# Shaping a nanobody against a Herminiimonas GTPase

The starting design is a 113-residue nanobody, modelled with its CDR2 and CDR3 loops against a largely helical patch of a GTPase from Herminiimonas sp. The target sequence may represent just one domain. Every structure and binding effect described here is computed, not measured.

Target: MTACTLVAGGSGTQRQAAIAARIDPQVGTAVILEGLHDAGSPLASAIATPLLQVTTIAVGCPCCGDGLVMRVTLDRVLRRQPATLYVSLADATHVPHFQQYLRAPPYAALVSLCPVVDCDA

Starting design: EVQLVESGGGVVQPGGSLRLSCVASRIPVSKSGFAWYRQTPGNQRDWLATIARSGIIVYADSVKGRFTVSRDNAKNTVYLQMNSLRPEDTALYYCRDLINDYWGQGTLVTVSS

Structure prediction before any mutation:
């Protein structure tokens, strides 16, 4: 069972900082970053652990999980059975629908949803 | 529960420097992530910088190059070194424990001639 946290609001940099602050380097962790990110990502440059995998994907429509890239990425990530997963969503208005998507089969059996991290102060 | 106490604020001239301290109690600073924010009256708090549990540091573009975050585990303190201060840096500065979601009470910085 993977503990999944959605991260939304603020800037892309602020969402990455919020994820970085919460990562336990002793635990297998996956991060999916939706949207444009430069190669100088804080997550890519500073956590030198083989237990961390970060994937960046283009912004898609996450409604009903119809963003093909997000769905394929999520399936690949969960197949590796990380202990924790962070998903940075570019559009905070998509959070409720993405939560419903993750609560439905097959993800209901794969993930446990944690409280959302809202980077809008 | 975690308690955070900011200090080091004061009045400084433009171009000056200040170092803010955030002393934590009841949790080692090495076991959490911390962020600095600032706020002017009538406005939302602005995120400035984060130091992760792992030691990763991320800055907002507005302060990159002028502000530096550091952590001293022996003193259980997180620091914000502010250089090349400008009048627009005048604000109430807060530290926040991001994992346990506690805020300090803030320390006032005034940049004025």
């Amino acid at each position: 069972m993977t503990a999944c946290t959605l991260v939304a609001g603020g800037s892309g940099t602020q969402r990455q900082a919020a994820i970085a602050a919460r990562i336990d380097p002793q635990v297998g962790t996956a991060v999916i970053l939706e949207g444009l990110h430069d190669a100088g990502s804080p997550l890519a440059s500073a956590i030198a652990t083989p237990l961390l995998q970060v994937t960046t994907i283009a912004v898609g429509c996450p409604c009903c999980g119809d963003g093909l890239v997000m769905r394929v990425t999520l399936d690949r990530v969960l197949r590796r059975q990380p202990a924790t997963l962070y998903v940075s969503l570019a559009d905070a208005t998509h959070v409720p629908h993405f939560q419903q998507y993750l609560r439905a089969p097959p993800y209901a059996a794969l993930v446990s949803l944690c409280p959302v991290v809202d980077c809008d102060a | 529960e975690v308690q955070l106490v900011e200090s080091g604020g004061g009045v400084v001239q433009p171009g000056g420097s200040l170092r803010l301290s955030c002393v934590a109690s009841r949790i080692p600073v090495s076991k959490s992530g911390f962020a600095w924010y600032r706020q002017t009256p009538g406005n939302q708090r602005d995120w400035l910088a984060t130091i992760a549990r792992s030691g990763i540091i991320v800055y907002a573009d507005s302060v990159k190059g002028r502000f530096t975050v550091s952590r001293d585990n022996a003193k259980n303190t997180v620091y914000l070194q502010m250089n090349s201060l400008r009048p627009e840096d005048t604000a109430l500065y807060y530290c926040r424990d991001l994992i346990n979601d506690y805020w300090g009470q803030g320390t006032l910085v005034t940049v004025s001639s």

Numbering runs sequentially along each chain, without an antibody scheme. The binder's framework Trp47 rests on target Thr13, Gln14 and Ala17. In CDR2, Thr50 touches target Ala17, Ala52 meets target Ala20, Ile56 covers target Ala46 and Ile47, and Val58 contacts target Ala17 and Pro42. The binder's Arg53 hydrogen-bonds to the backbone of target Arg22. In CDR3, Leu98 lies on target Ala21 and makes a backbone hydrogen bond to target Arg22, which binder Ile99 also touches.

All substitutions are in the binder. Each is made on the parent, the best design so far.

## 1. p.Ile56Met + p.Leu98Trp

What do a flexible methionine in CDR2 and a bulky tryptophan in CDR3 do?

Prediction: Binding is much weaker. No reliable pose emerges. Tryptophan may crowd target Ala21 and Arg22, but either substitution could be responsible.

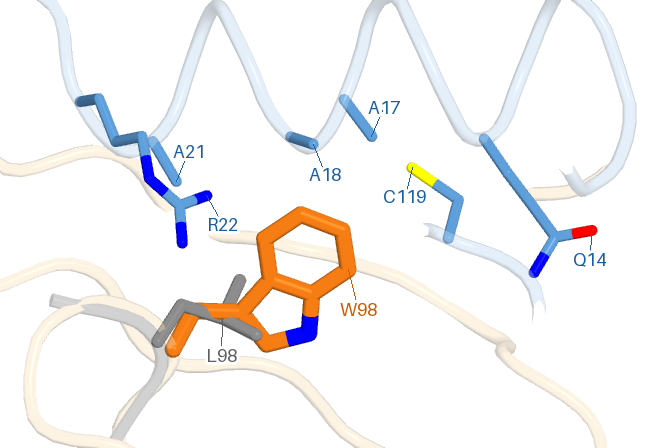
Leu98Trp near target Ala21 and Arg22, with the old side chain gray, the new one orange and target residues blue. In every panel, a dashed line is a polar contact in that particular model; a bond that most other predictions lack is treated as absent in the text.

## 2. p.Arg53Leu + p.Val58Tyr

Can CDR2 trade a charge for leucine while gaining an aromatic ring?

Prediction: The design underperforms in silico. Its placement is uncertain. Leucine lacks arginine's hydrogen-bonding groups, and tyrosine brings a hydroxyl toward nonpolar target Ala17 and Pro42; their effects cannot be separated.

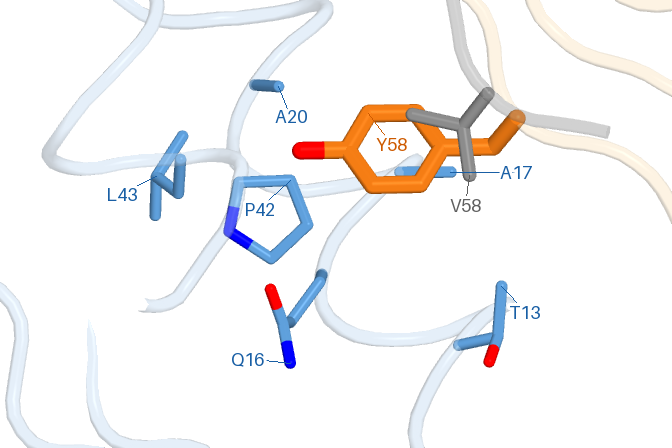
Val58Tyr near target Ala17, Ala20 and Pro42.

## 3. p.Arg53Ile

What if that arginine alone becomes hydrophobic?

Prediction: The modelled interaction gets weaker. Again no pose is dependable. Isoleucine's side chain cannot hydrogen-bond to the backbone of target Arg22, which suggests arginine's polar tip matters.

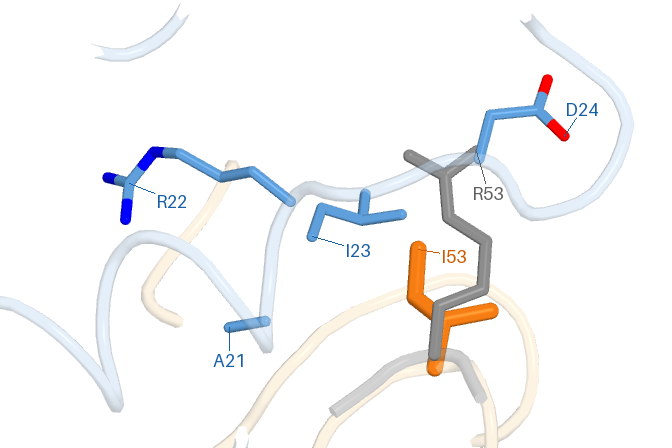
Arg53Ile near target Arg22 and Asp24.

## 4. p.Val58Phe

How does a plain aromatic ring fare here in CDR2?

Prediction: This design comes out ahead in the prediction and becomes the parent. Phenylalanine keeps valine's contacts with target Ala17 and Pro42 and also reaches target Gln16 and Ala20. The small alanines probably leave a shallow surface that a flat ring covers well.

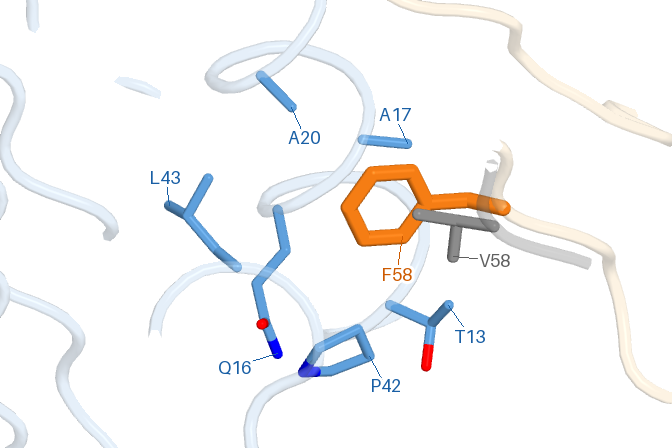
Val58Phe near target Gln16, Ala17, Ala20 and Pro42.

## 5. p.Ile56Phe

What about another ring, two positions away?

Prediction: Predicted affinity is about the same, so the parent stays. Isoleucine touches target Ala46 and Ile47, whereas phenylalanine keeps only Ala46. The extra bulk apparently finds nothing more to cover.

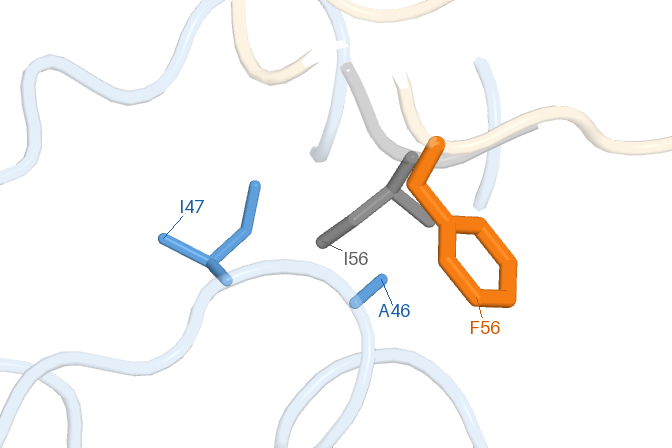
Ile56Phe near target Ala46 and Ile47.

## 6. p.Ile56Lys + p.Phe58Leu

How does CDR2 respond to a new charge and a smaller hydrophobe?

Prediction: Predicted affinity decreases sharply. The model cannot settle on a pose. Lysine puts a charge by nonpolar target Ala46 and Ile47, while leucine gives up the ring over target Ala17 and Pro42. Either could be costly.

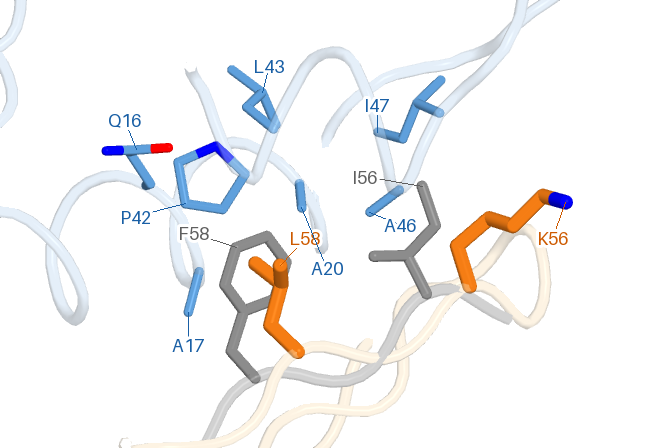
Phe58Leu and Ile56Lys near target Ala17, Pro42, Ala46 and Ile47.

## 7. p.Phe58Trp + p.Ile99Lys

What follows from a larger CDR2 ring and a lysine in CDR3?

Prediction: The design falls far behind in the prediction. No trustworthy pose remains. Tryptophan may overfill phenylalanine's site, and lysine may repel target Arg22, which isoleucine packs against along with target Ala21.

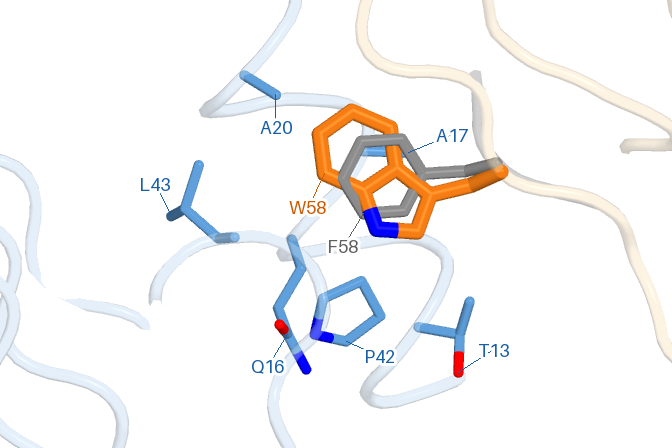
Phe58Trp, laid onto the parent's pose, near target Ala17, Ala20 and Pro42.

## 8. p.Gly33Asp

What happens when this CDR1 glycine gains an acidic side chain?

Prediction: Predicted binding is far weaker. Glycine only grazes target Ala21, and with aspartate the pose becomes unreliable. Although positive target Arg22 is nearby, there may be no room for a side chain.

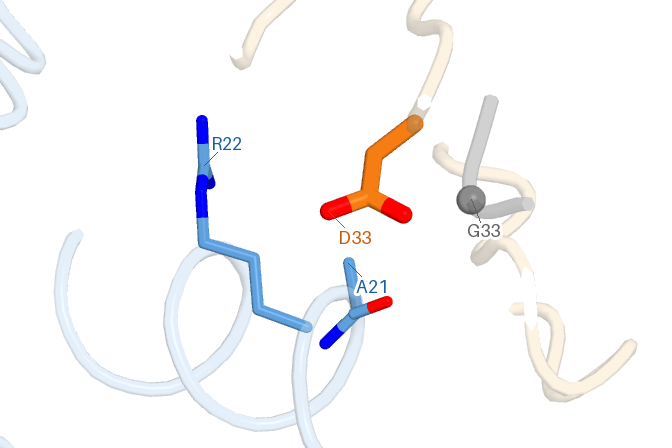
Gly33Asp near target Ala21 and Arg22.

## 9. p.Ala52Lys + p.Leu98Tyr

How do larger side chains in both CDR2 and CDR3 fare?

Prediction: The design underperforms badly in silico. It has no credible pose. The original residues lie against target Ala20 and Ala21, respectively, so either replacement could hold the binder off the helix.

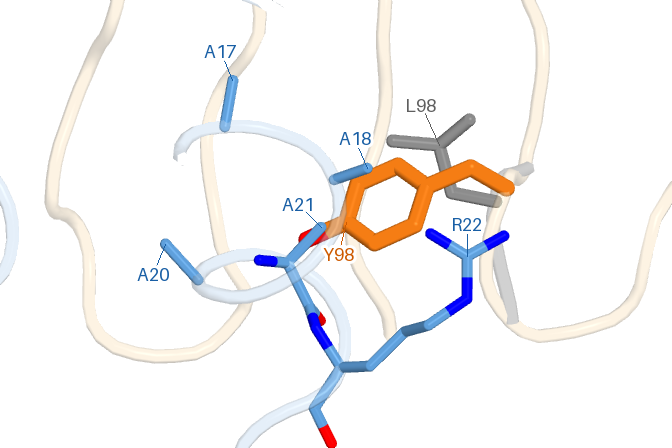
Leu98Tyr, laid onto the parent's pose, near target Ala21 and Arg22.

## 10. p.Ile56Ser

What does a small polar residue do at this CDR2 position?

Prediction: The modelled interaction is essentially unchanged, and the parent is kept. Serine loses target Ile47 but still touches target Ala46 and hydrogen-bonds to its backbone. The new bond may offset the lost packing.

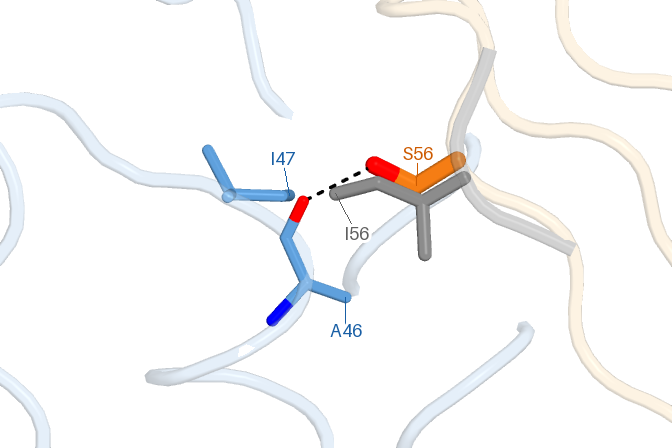
Ile56Ser near target Ala46 and Ile47.

## 11. p.Ser54Ile + p.Ile57Thr

What if one CDR2 position turns hydrophobic and another polar?

Prediction: Predicted affinity increases, and both substitutions carry forward. Neither original residue has a steady target contact. Now Ile54 rests on target Pro25, Thr57 stays clear, and binder Ile56 gains target Ala20. Covering the nonpolar proline ring is a plausible cause, though neither substitution is tested alone.

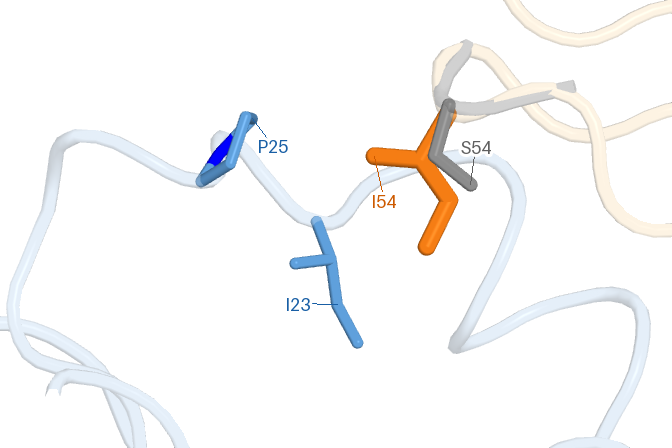
Ser54Ile near target Ile23 and Pro25.

## 12. p.Leu98Trp

How does the CDR3 tryptophan behave by itself?

Prediction: The modelled interaction gets much weaker. Tryptophan keeps target Ala21 and reaches target Ala18, but the backbone hydrogen bond to target Arg22 disappears. Binder Gly33 gains a backbone bond with target Ala21, evidently without compensating. The ring may pull CDR3 out of position, which could also explain design 1.

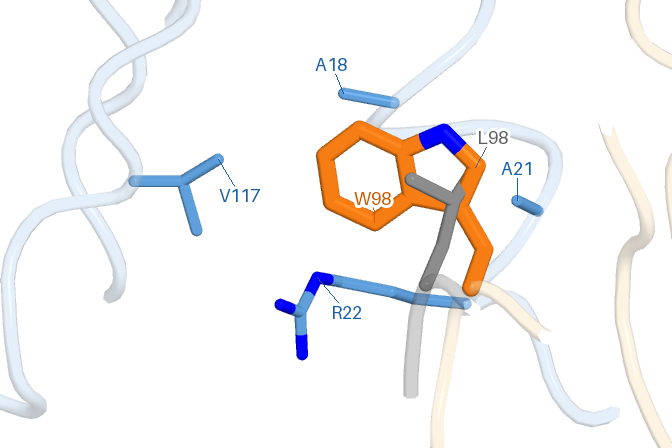
Leu98Trp near target Ala18, Ala21 and Arg22.

## 13. p.Phe58Gly + p.Ile99Val

What comes of trimming side chains in CDR2 and CDR3?

Prediction: Predicted affinity drops steeply. No pose is convincing. Glycine removes the ring that spans target Thr13, Gln16, Ala17, Ala20 and Pro42 in this parent. That seems likelier to matter than a shorter side chain beside target Arg22, but the two are not separated.

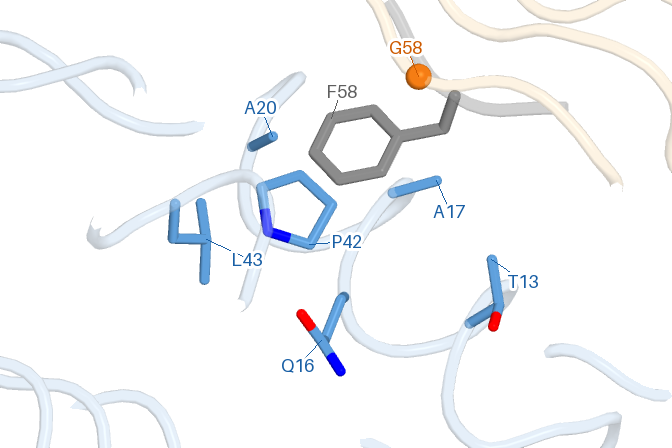
Phe58Gly near target Gln16, Ala17, Ala20 and Pro42.

## 14. p.Ala52Phe + p.Arg53Ser

What if one CDR2 residue grows while its neighbor shrinks?

Prediction: The design comes out far behind in the prediction. Its pose is unresolved. In this parent Arg53 forms a salt bridge with target Asp24, which serine cannot make. Phenylalanine may also collide with target Ala20, where alanine fits.

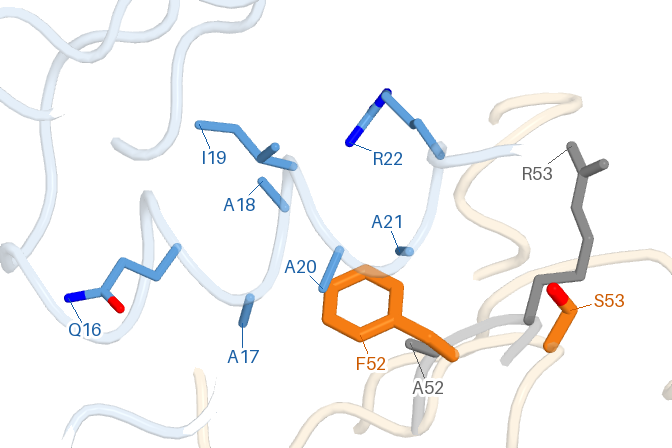
Arg53Ser and Ala52Phe, laid onto the parent's pose, near target Ala20, Ala21 and Arg22.

## 15. p.Gly33Phe

How does an aromatic side chain fare at the CDR1 glycine?

Prediction: Predicted binding is much weaker. Glycine's light touch on target Ala21 gives way to an uncertain pose. Since an acid and a hydrophobe both do poorly, size looks more important than charge.

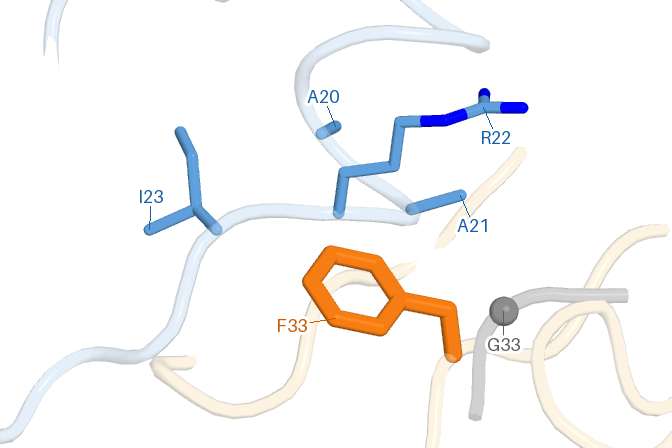
Gly33Phe near target Ala21 and Arg22.

## 16. p.Gly33Ile + p.Thr57Ser

What about isoleucine there, with a conservative CDR2 substitution?

Prediction: In silico, the design underperforms by a wide margin. It cannot be placed reliably. Thr57 has no steady target contact, so crowding at target Ala21 is the likelier cause, consistent with the other Gly33 substitutions.

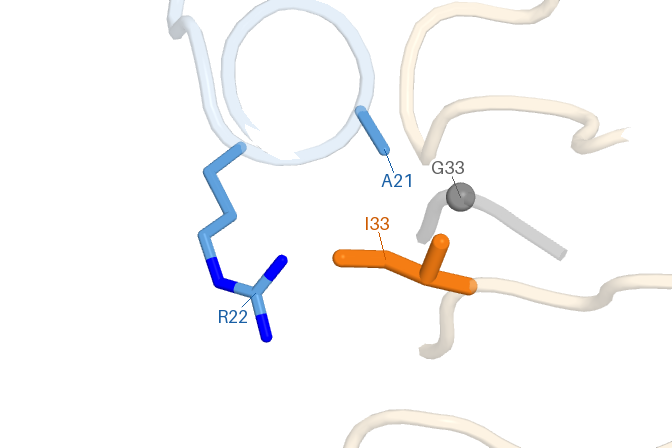
Gly33Ile near target Ala21 and Arg22.

## 17. p.Thr50Tyr + p.Ala52Leu

What happens when two small CDR2 residues grow together?

Prediction: Predicted affinity decreases greatly. No clear pose survives. Threonine and alanine already touch target Ala17 and Ala20, respectively, so either larger residue may push the helix away.

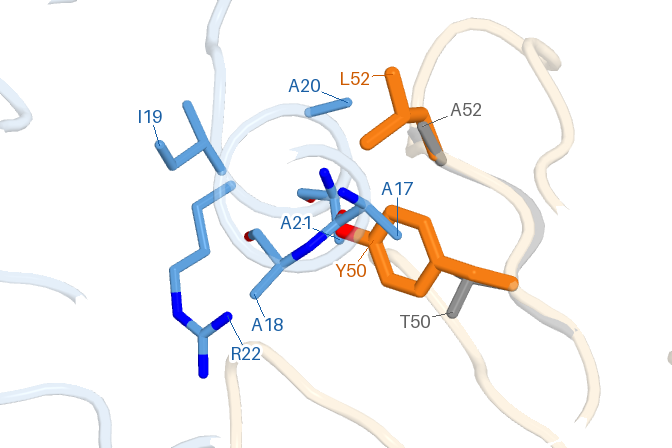
Thr50Tyr and Ala52Leu, laid onto the parent's pose, near target Ala17 and Ala20.

## 18. p.Thr50Val

Does exchanging this CDR2 hydroxyl for a methyl matter?

Prediction: Predicted binding is weaker. Both residues touch target Ala17, so the contacts do not explain the loss. The hydroxyl might support the binder's own local structure.

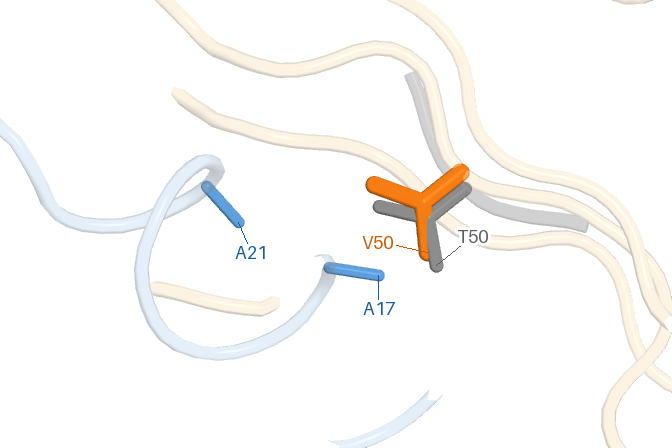
Thr50Val near target Ala17 and Ala21.

## 19. p.Leu98Glu + p.Ile99Val

How does CDR3 fare with an acid beside a smaller hydrophobe?

Prediction: The design outperforms the parent in silico, and both substitutions are kept. Glutamate retains leucine's contact with target Ala21 and backbone hydrogen bond to target Arg22, and adds a salt bridge to that arginine. Valine still touches target Arg22.

Elsewhere, binder Gly33 gains a backbone bond with target Ala21, binder Ile56 loses target Ala20, and binder Arg96 comes near the like-charged target Arg22. The salt bridge plausibly drives the gain, although glutamate is not tested alone.

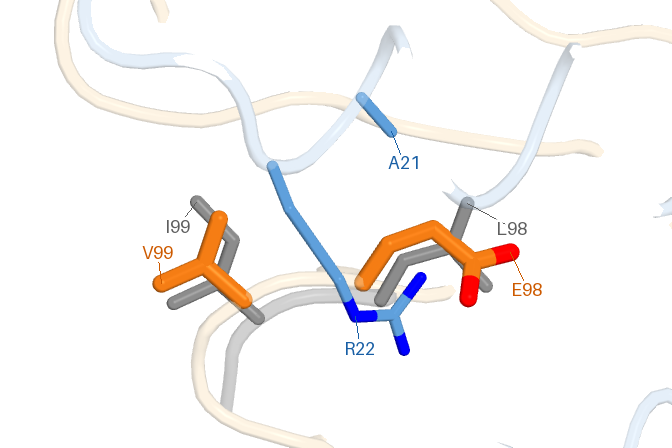
Leu98Glu and Ile99Val near target Ala21 and Arg22.

## The resulting design

Design 19 is the best overall, with a confidently modelled interface and far stronger predicted binding than the start. It carries p.Ser54Ile + p.Ile57Thr + p.Val58Phe + p.Leu98Glu + p.Ile99Val.

Final design: EVQLVESGGGVVQPGGSLRLSCVASRIPVSKSGFAWYRQTPGNQRDWLATIARIGITFYADSVKGRFTVSRDNAKNTVYLQMNSLRPEDTALYYCRDEVNDYWGQGTLVTVSS

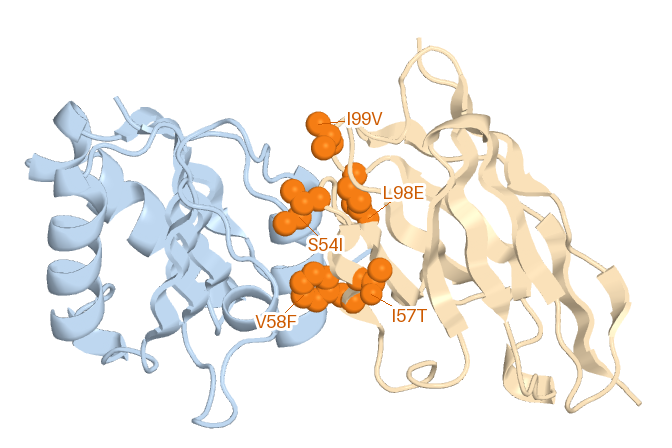
The whole final complex, with the target pale blue, the binder pale orange and side chains that differ from the start as orange spheres.

## What this target wants

The predictions favor a close fit along the target's alanine-rich helix. On the binder, that means Gly33 against target Ala21, Thr50 against target Ala17 and Ala52 against target Ala20. Every design that enlarges these positions does much worse, though only position 33 is enlarged alone.

Around this core, they favor hydrophobic cover: Phe58 over target Gln16, Ala17, Ala20 and Pro42, and probably Ile54 on target Pro25 and Ile47. Binder Trp47 contributes contacts but is never varied. Position 56 is more forgiving, accepting isoleucine, phenylalanine or serine.

They also favor complementary charges, with binder Arg53 at target Asp24 and binder Glu98, beside a compact Val99, at target Arg22. The predictions argue against a side chain at 33, a hydrophobe at 53, a bulky ring at 98 and, less certainly, lysine at 99.